The surface this nanobody covers is a patch of helices and loops where leucine, isoleucine, alanine and proline side chains lie beside exposed backbone and a glutamate. It belongs to the HTH-type transcriptional regulator DdrOP3, from the Terrabacteria group.

Target sequence: MDERAKQILGRRVEETRKALGISKVDFCVAAGISRPYLDRIEDGTANFTLKVLFKIAPALGMTVSELLEGIE

Starting nanobody: QVQLQESGGGLVQAGGSLRLSCTTSGFSLKNVFISWFRQAPGEEREFVGAIFTDDDSTDYADSVKGRFTISRDNAKNTFYLQMNSLKTEDTAVYYCAAKYAGSRDTTNTEYYAYWGQGTQVTVSS

In silico complex, binder last:
């Protein structure tokens, strides 16, 4: 995943989480990830594996396909 | 700790009624769908119905419309599935599940972050 894709996806995760009113604590519980890792995701500095995407998407109430929409 | 716990399952005669409960804890009920799914042996989980926590709006699978009703206890984190006019094909394990409203589509199990352990409903002829 290139640097631009990580930045776009990280911002989408952050903006969607905030729009839904999900705290970082609740999101980490829902996704099964650590708080430092969430911070790197939202800052656009974390690599997204397929395994991680399947954790993140349900924590936002969406599919992986929906989460990746428009990212090439 | 997040929990969804179903209760109220059992054996009932066709034409009868049963009410299931789902008690939720450990997460915020803002922008959340609380939904019921069911699974018969050898089949995939099937959407039954959902309630949106912000406005209590409901939606149901066609196979249960008019027979099943979802409601909530306004004072508590408890959700109900009232099942009337039960048929033998309603026999299944019933699951309570929760999703955040990133998508408002409720029918795909992939959307759901939290699941209960299920409760058995058996409808005898």
């Amino acid at each position: 995943m290139d640097e631009r894709a990580k930045q776009i996806l990280g911002r989408r995760v952050e903006e969607t989480r905030k729009a839904l009113g999900i705290s970082k604590v609740d999101f980490c519980v829902a996704a099964g990830i650590s708080r430092p890792y969430l911070d790197r995701i939202e800052d656009g500095t974390a690599n997204f594996t397929l395994k991680v995407l399947f954790k993140i998407a349900p924590a936002l109430g969406m599919t992986v396909s929906e989460l990746l929409e428009g990212i090439e | 700790q997040v929990q969804l716990q179903e209760s109220g399952g059992g054996l009932v005669q066709a034409g009868g009624s049963l009410r299931l409960s789902c008690t939720t804890s450990g997460f915020s009920l803002k922008n959340v769908f609380i939904s019921w799914f069911r699974q018969a042996p050898g089949e995939e989980r099937e959407f039954v119905g959902a309630i949106f926590t912000d406005d209590d709006s409901t939606d149901y699978a066609d196979s249960v419309k008019g027979r099943f009703t979802i409601s909530r206890d306004n004072a508590k984190n408890t959700f109900y599935l009232q099942m009337n006019s039960l048929k033998t094909e309603d026999t299944a394990v019933y699951y309570c599940a929760a999703k955040y409203a990133g998508s408002r589509d409720t029918t795909n199990t992939e959307y759901y972050a939290y699941w209960g352990q299920g409760t058995q409903v058996t409808v005898s002829s």

Every structure and every change in binding described here is computed, and none is measured. Residues are numbered sequentially along each chain, without an antibody numbering scheme. Each mutant is built on the best design so far and compared with it, and a mutation is carried forward only where stated.

Binder G102, in CDR3, makes a backbone-to-backbone hydrogen bond with target L60. What does G102S do?

Prediction: Predicted affinity decreases sharply, and the mutant cannot be placed reliably on the target. With the backbones so close, there is probably little room for a side chain.

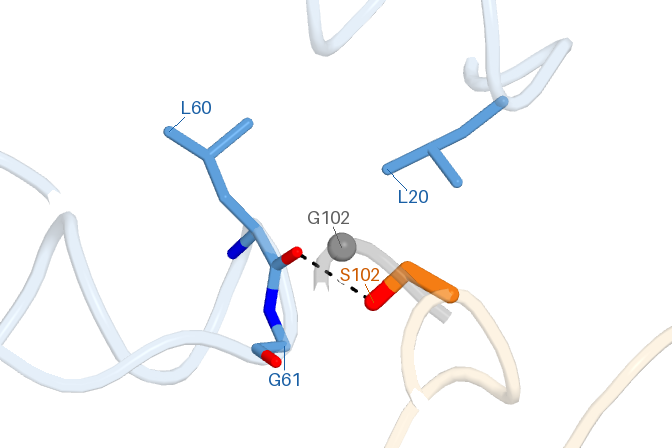
G102S near target L20, L60 and G61, with the old residue in gray, the new one in orange and the target's residues in blue. Each close-up shows one of several predicted models, with close polar atoms joined by dashes; the discussion ignores those that don't recur across predictions.

Binder Y100, also in CDR3, rests against target I22. How does Y100H fare?

Prediction: It underperforms badly in silico, with no dependable bound arrangement. Histidine's smaller, more polar ring may cover this hydrophobic spot poorly.

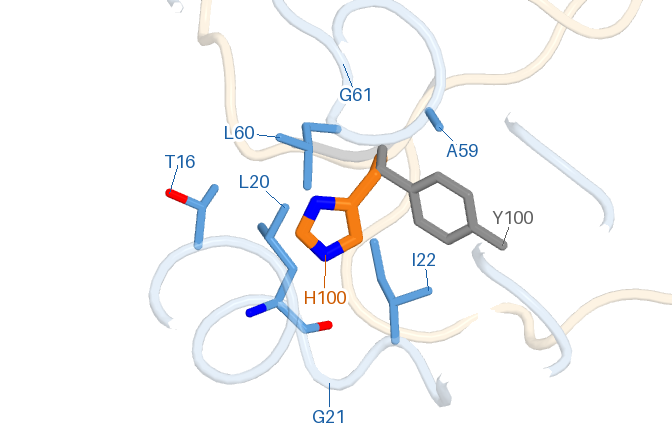
Y100H, laid onto the earlier design's pose, with target residues including L20, I22 and L60.

Binder D54, in CDR2, has no lasting contact with the target. Does D54N matter?

Prediction: Predicted affinity increases, and D54N is carried forward. The asparagine has no lasting contact either. A negative charge is removed, but the contacts do not explain the gain.

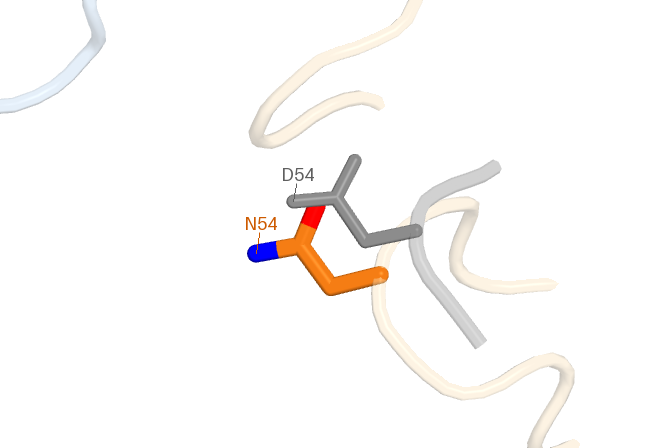
D54N, with no target residue near enough to draw.

The backbone of binder S103, in CDR3, hydrogen bonds to that of target G61. What follows from S103F?

Prediction: The predicted effect is strongly negative, and the binding mode becomes uncertain. A bulky ring may keep the two backbones from meeting.

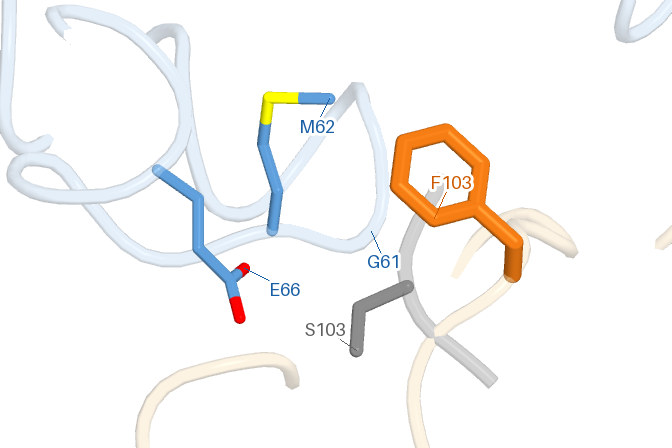
S103F beside target G61, M62 and E66.

Binder A101, in CDR3, only grazes target L20 and L60. What happens with A101I?

Prediction: There is a large decrease in predicted affinity, and no convincing complex emerges. Although isoleucine suits leucine neighbors chemically, its branched side chain may not fit in this stretch of the loop.

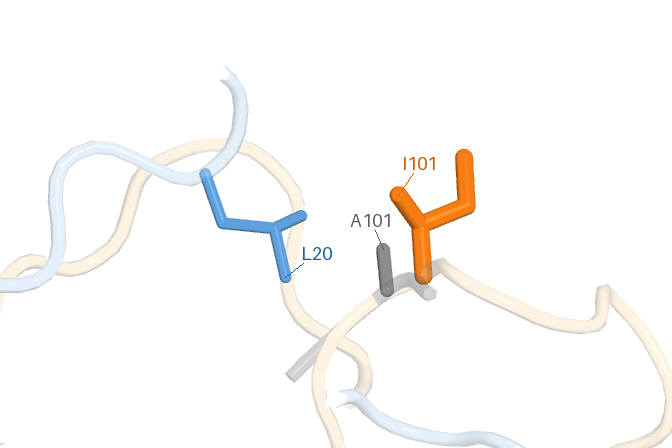
A101I beside target L20.

Y100F removes the hydroxyl from the binder tyrosine that lies against target I22. What is the result?

Prediction: The mutant underperforms in silico, though the phenylalanine still meets I22. The ring seems sufficient to hold the pose, while the hydroxyl apparently adds something that the contacts do not reveal.

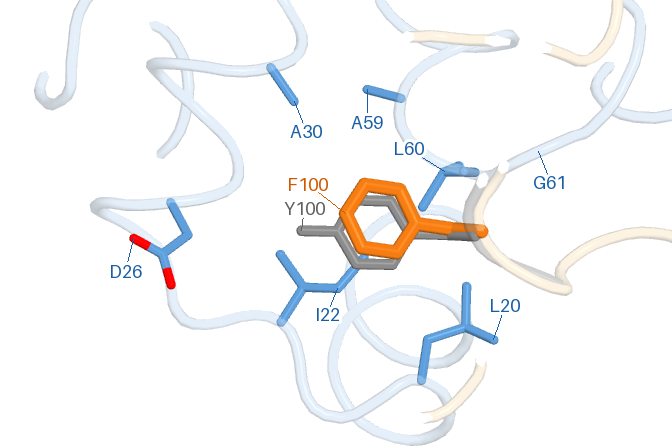
Y100F among target residues including I22, D26 and L60.

Binder A113, in CDR3, is just within reach of target A30 and P58. How does A113I compare?

Prediction: The predicted effect is positive, and A113I joins D54N in the best design so far. Isoleucine sits against both A30 and P58, probably filling hydrophobic space that alanine leaves open. The gain comes even though binder Y111 loses its contact with target G61.

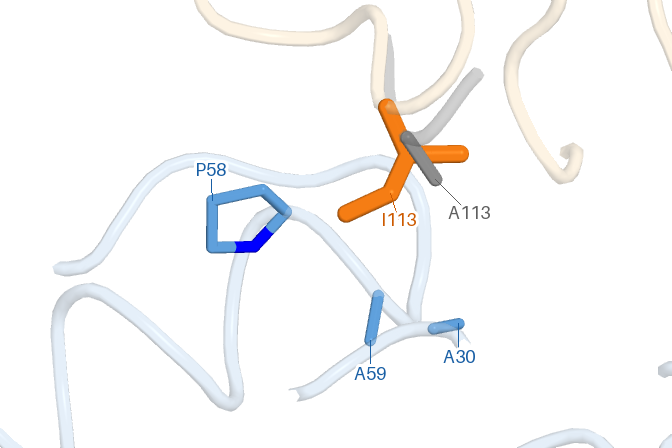
A113I with target A30, P58 and A59.

In the best design so far, binder S103 pairs with the backbone of target G61 and leans on M62. What does S103H change?

Prediction: Predicted affinity decreases steeply. Histidine keeps the backbone bond and both touches and hydrogen bonds to target E66, but the M62 contact is gone. Elsewhere, binder Y111 regains target G61 while binder I113 loses target A30. As with phenylalanine, bulk may displace the loop, at a cost that a new hydrogen bond does not repay.

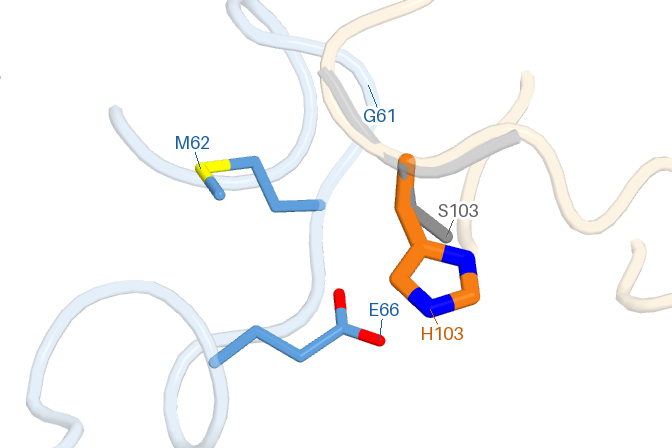
S103H beside target G61, M62 and E66.

Y100K puts a flexible, charged side chain where the binder's ring meets target I22. What is the effect?

Prediction: The mutant underperforms by a wide margin in silico and finds no well-defined position. Lysine lacks a flat aromatic face, and its charge is probably costly to bury here.

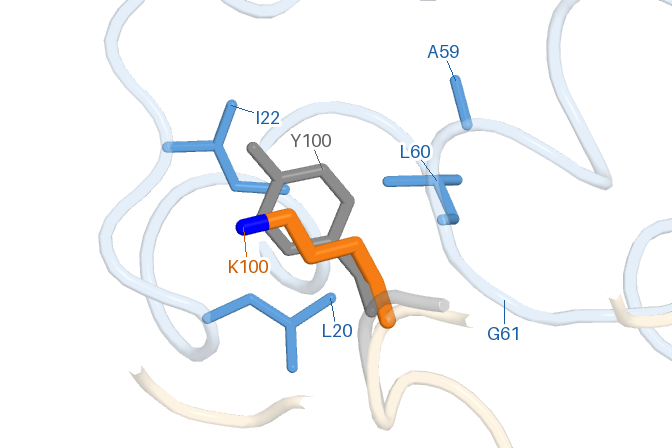
Y100K near target residues including L20, I22 and L60.

Binder N31, in CDR1, touches target L20 and hydrogen bonds to its backbone. How does N31T fare?

Prediction: The predicted effect is negative. Threonine still touches L20, but the hydrogen bond disappears, plausibly because its hydroxyl cannot reach as far as asparagine's amide.

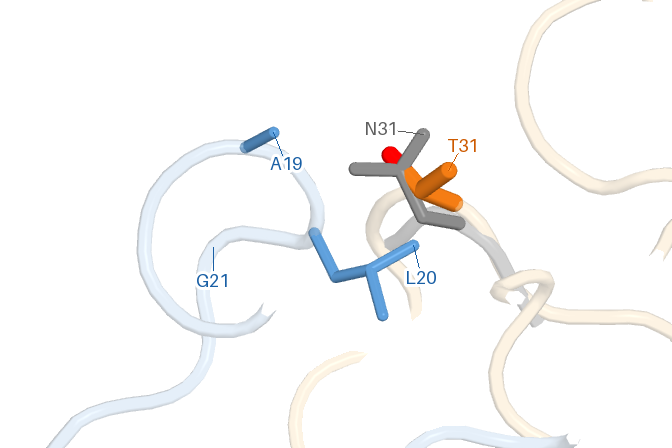
N31T with target A19, L20 and G21.

G102A adds a methyl group to the binder glycine whose backbone pairs with target L60. What does that do?

Prediction: Predicted affinity decreases, although the backbone bond survives and alanine adds contacts with target L60 and M62. Even a methyl may crowd the site or strain a conformation suited to glycine, if less severely than the larger serine does.

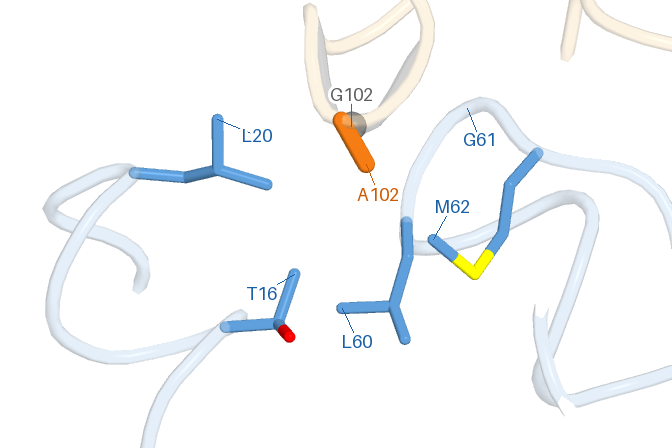
G102A among target residues including L60, G61 and M62.

Binder I113 fits against target A30 and P58. What comes of I113P?

Prediction: The predicted effect is large and negative. Proline loses A30 and only brushes P58, though binder S103 gains a hydrogen bond to target E66. Its short ring probably leaves the hydrophobic space unfilled and may also distort the loop.

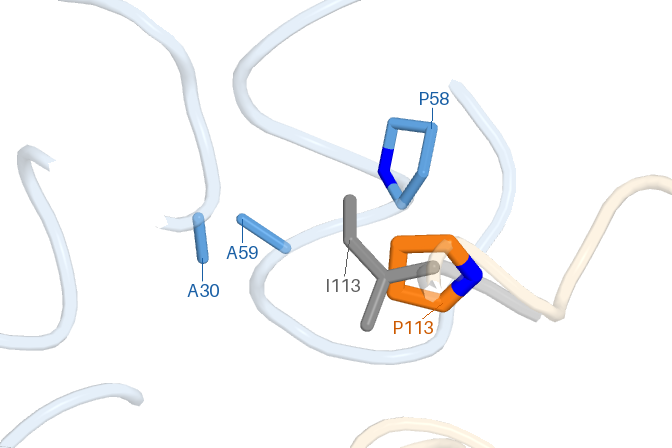
I113P with target A30, P58 and A59.

Binder K99, in CDR3, lies against target G61 and hydrogen bonds to its backbone. How does K99T compare?

Prediction: It greatly underperforms in silico, leaving no trustworthy model of the complex. Threonine is presumably too short to replace lysine's link to the target backbone.

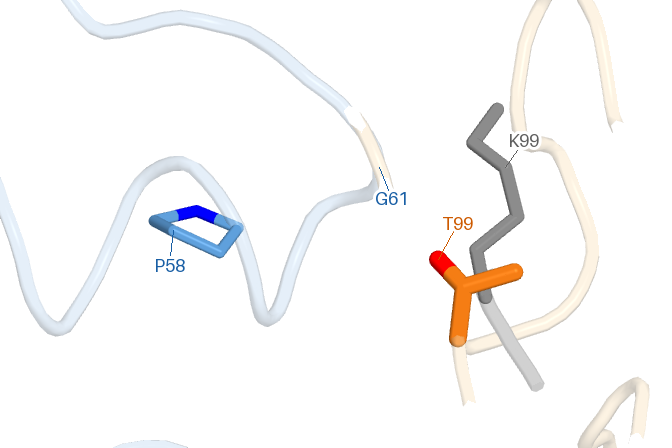
K99T near target P58 and G61.

Binder K30, in CDR1, makes only glancing contact with target L20. What does the charge reversal K30E do?

Prediction: Predicted affinity is essentially unchanged, and the mutation is not kept. Glutamate merely skims target L20 and G21, which suggests a peripheral position where charge matters little.

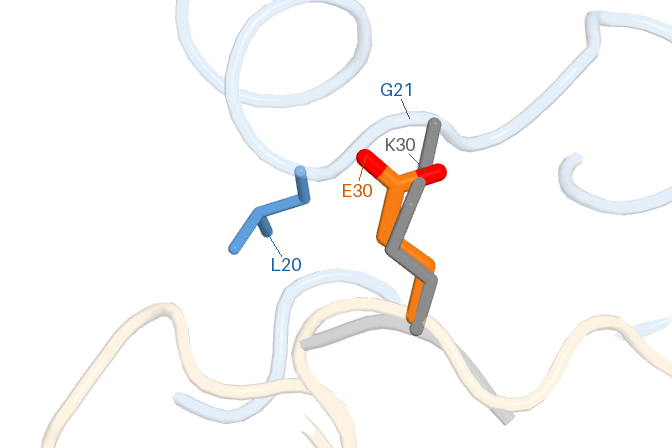
K30E beside target L20 and G21.

Y100I swaps the binder's aromatic contact with target I22 for a branched aliphatic side chain. What is the outcome?

Prediction: Predicted affinity decreases greatly, and no clear docking position remains. Hydrophobicity alone seems insufficient. Of the replacements tried, only phenylalanine preserves the pose, pointing to a need for a six-membered aromatic ring.

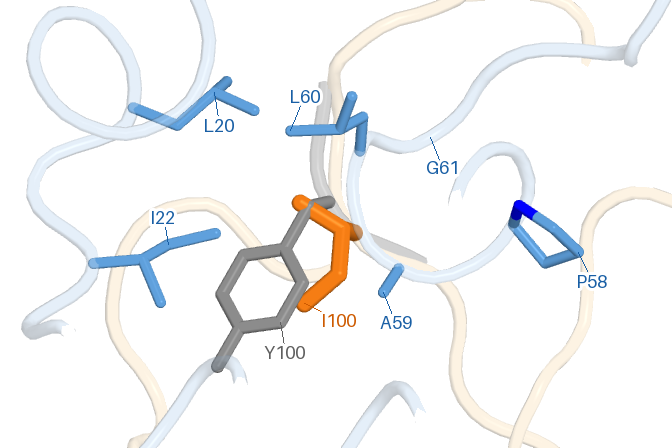
Y100I among target residues including L20, I22 and L60.

What happens when G102P places proline at the binder position that pairs with the backbone of target L60?

Prediction: The predicted effect is severely negative, with no reliable fit to the target. Proline adds bulk, restricts the backbone and has no amide hydrogen to donate, any of which could disrupt the pairing.

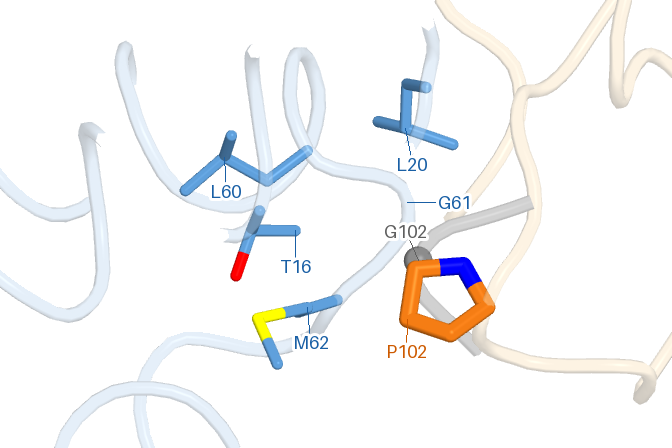
G102P near target residues including L60, G61 and M62.

Binder Y111, in CDR3, lies across target M62, T63 and E66 and hydrogen bonds to E66. How does Y111R fare?

Prediction: It outperforms the best design so far in silico and is kept. Arginine runs along target G61, M62 and T63 and forms a salt bridge with E66. Binder S103 also gains a hydrogen bond to E66, and binder E110 gains contact with T63. The long side chain probably preserves packing while bringing a complementary charge to the glutamate.

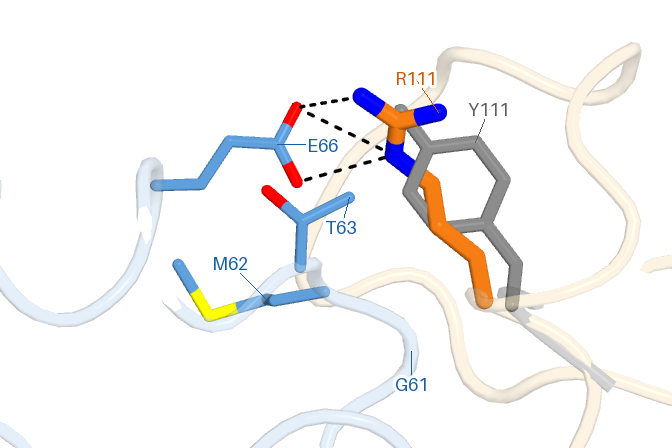
Y111R with target G61, M62, T63 and E66.

The best design overall is D54N+Y111R+A113I. Its modelled interface is confident, and it far outperforms the starting nanobody in silico.

Final sequence: QVQLQESGGGLVQAGGSLRLSCTTSGFSLKNVFISWFRQAPGEEREFVGAIFTNDDSTDYADSVKGRFTISRDNAKNTFYLQMNSLKTEDTAVYYCAAKYAGSRDTTNTERYIYWGQGTQVTVSS

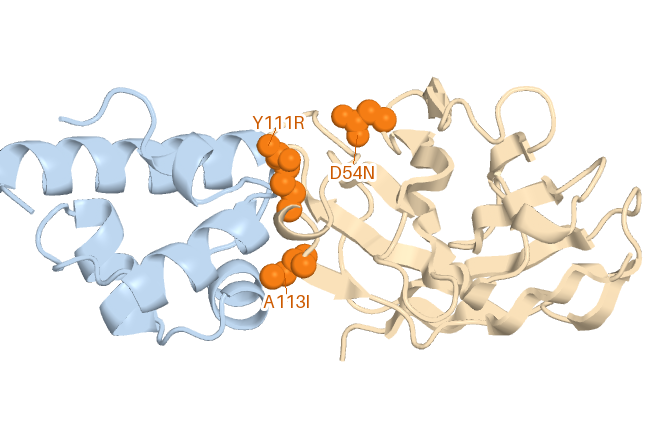
The final complex, with the target in pale blue, the binder in pale orange and the side chains of D54N+Y111R+A113I as orange spheres.

The predictions favor a binder whose CDR3 lies close along the target backbone at L60 and G61. On the binder, that means glycine at 102 and a small serine at 103 for backbone pairing, a small alanine at 101, and lysine at 99 to reach target G61. Tyrosine is preferred at binder position 100, where in the final design it covers target I22 and L60.

Around this core, they favor isoleucine at binder position 113, which ends up against target A30, P58 and A59, and arginine at 111, opposite target E66. Asparagine is preferred at binder position 31, where it bonds to the backbone of target L20, and at 54, for reasons the contacts leave open. Binder E110 and Y114 touch target T63 and A30 respectively, but their alternatives are untested. The changes to avoid in the binder are added bulk at 101 to 103, loss of the tyrosine ring at 100, shorter reach at 31 or 99, and proline at 102 or 113.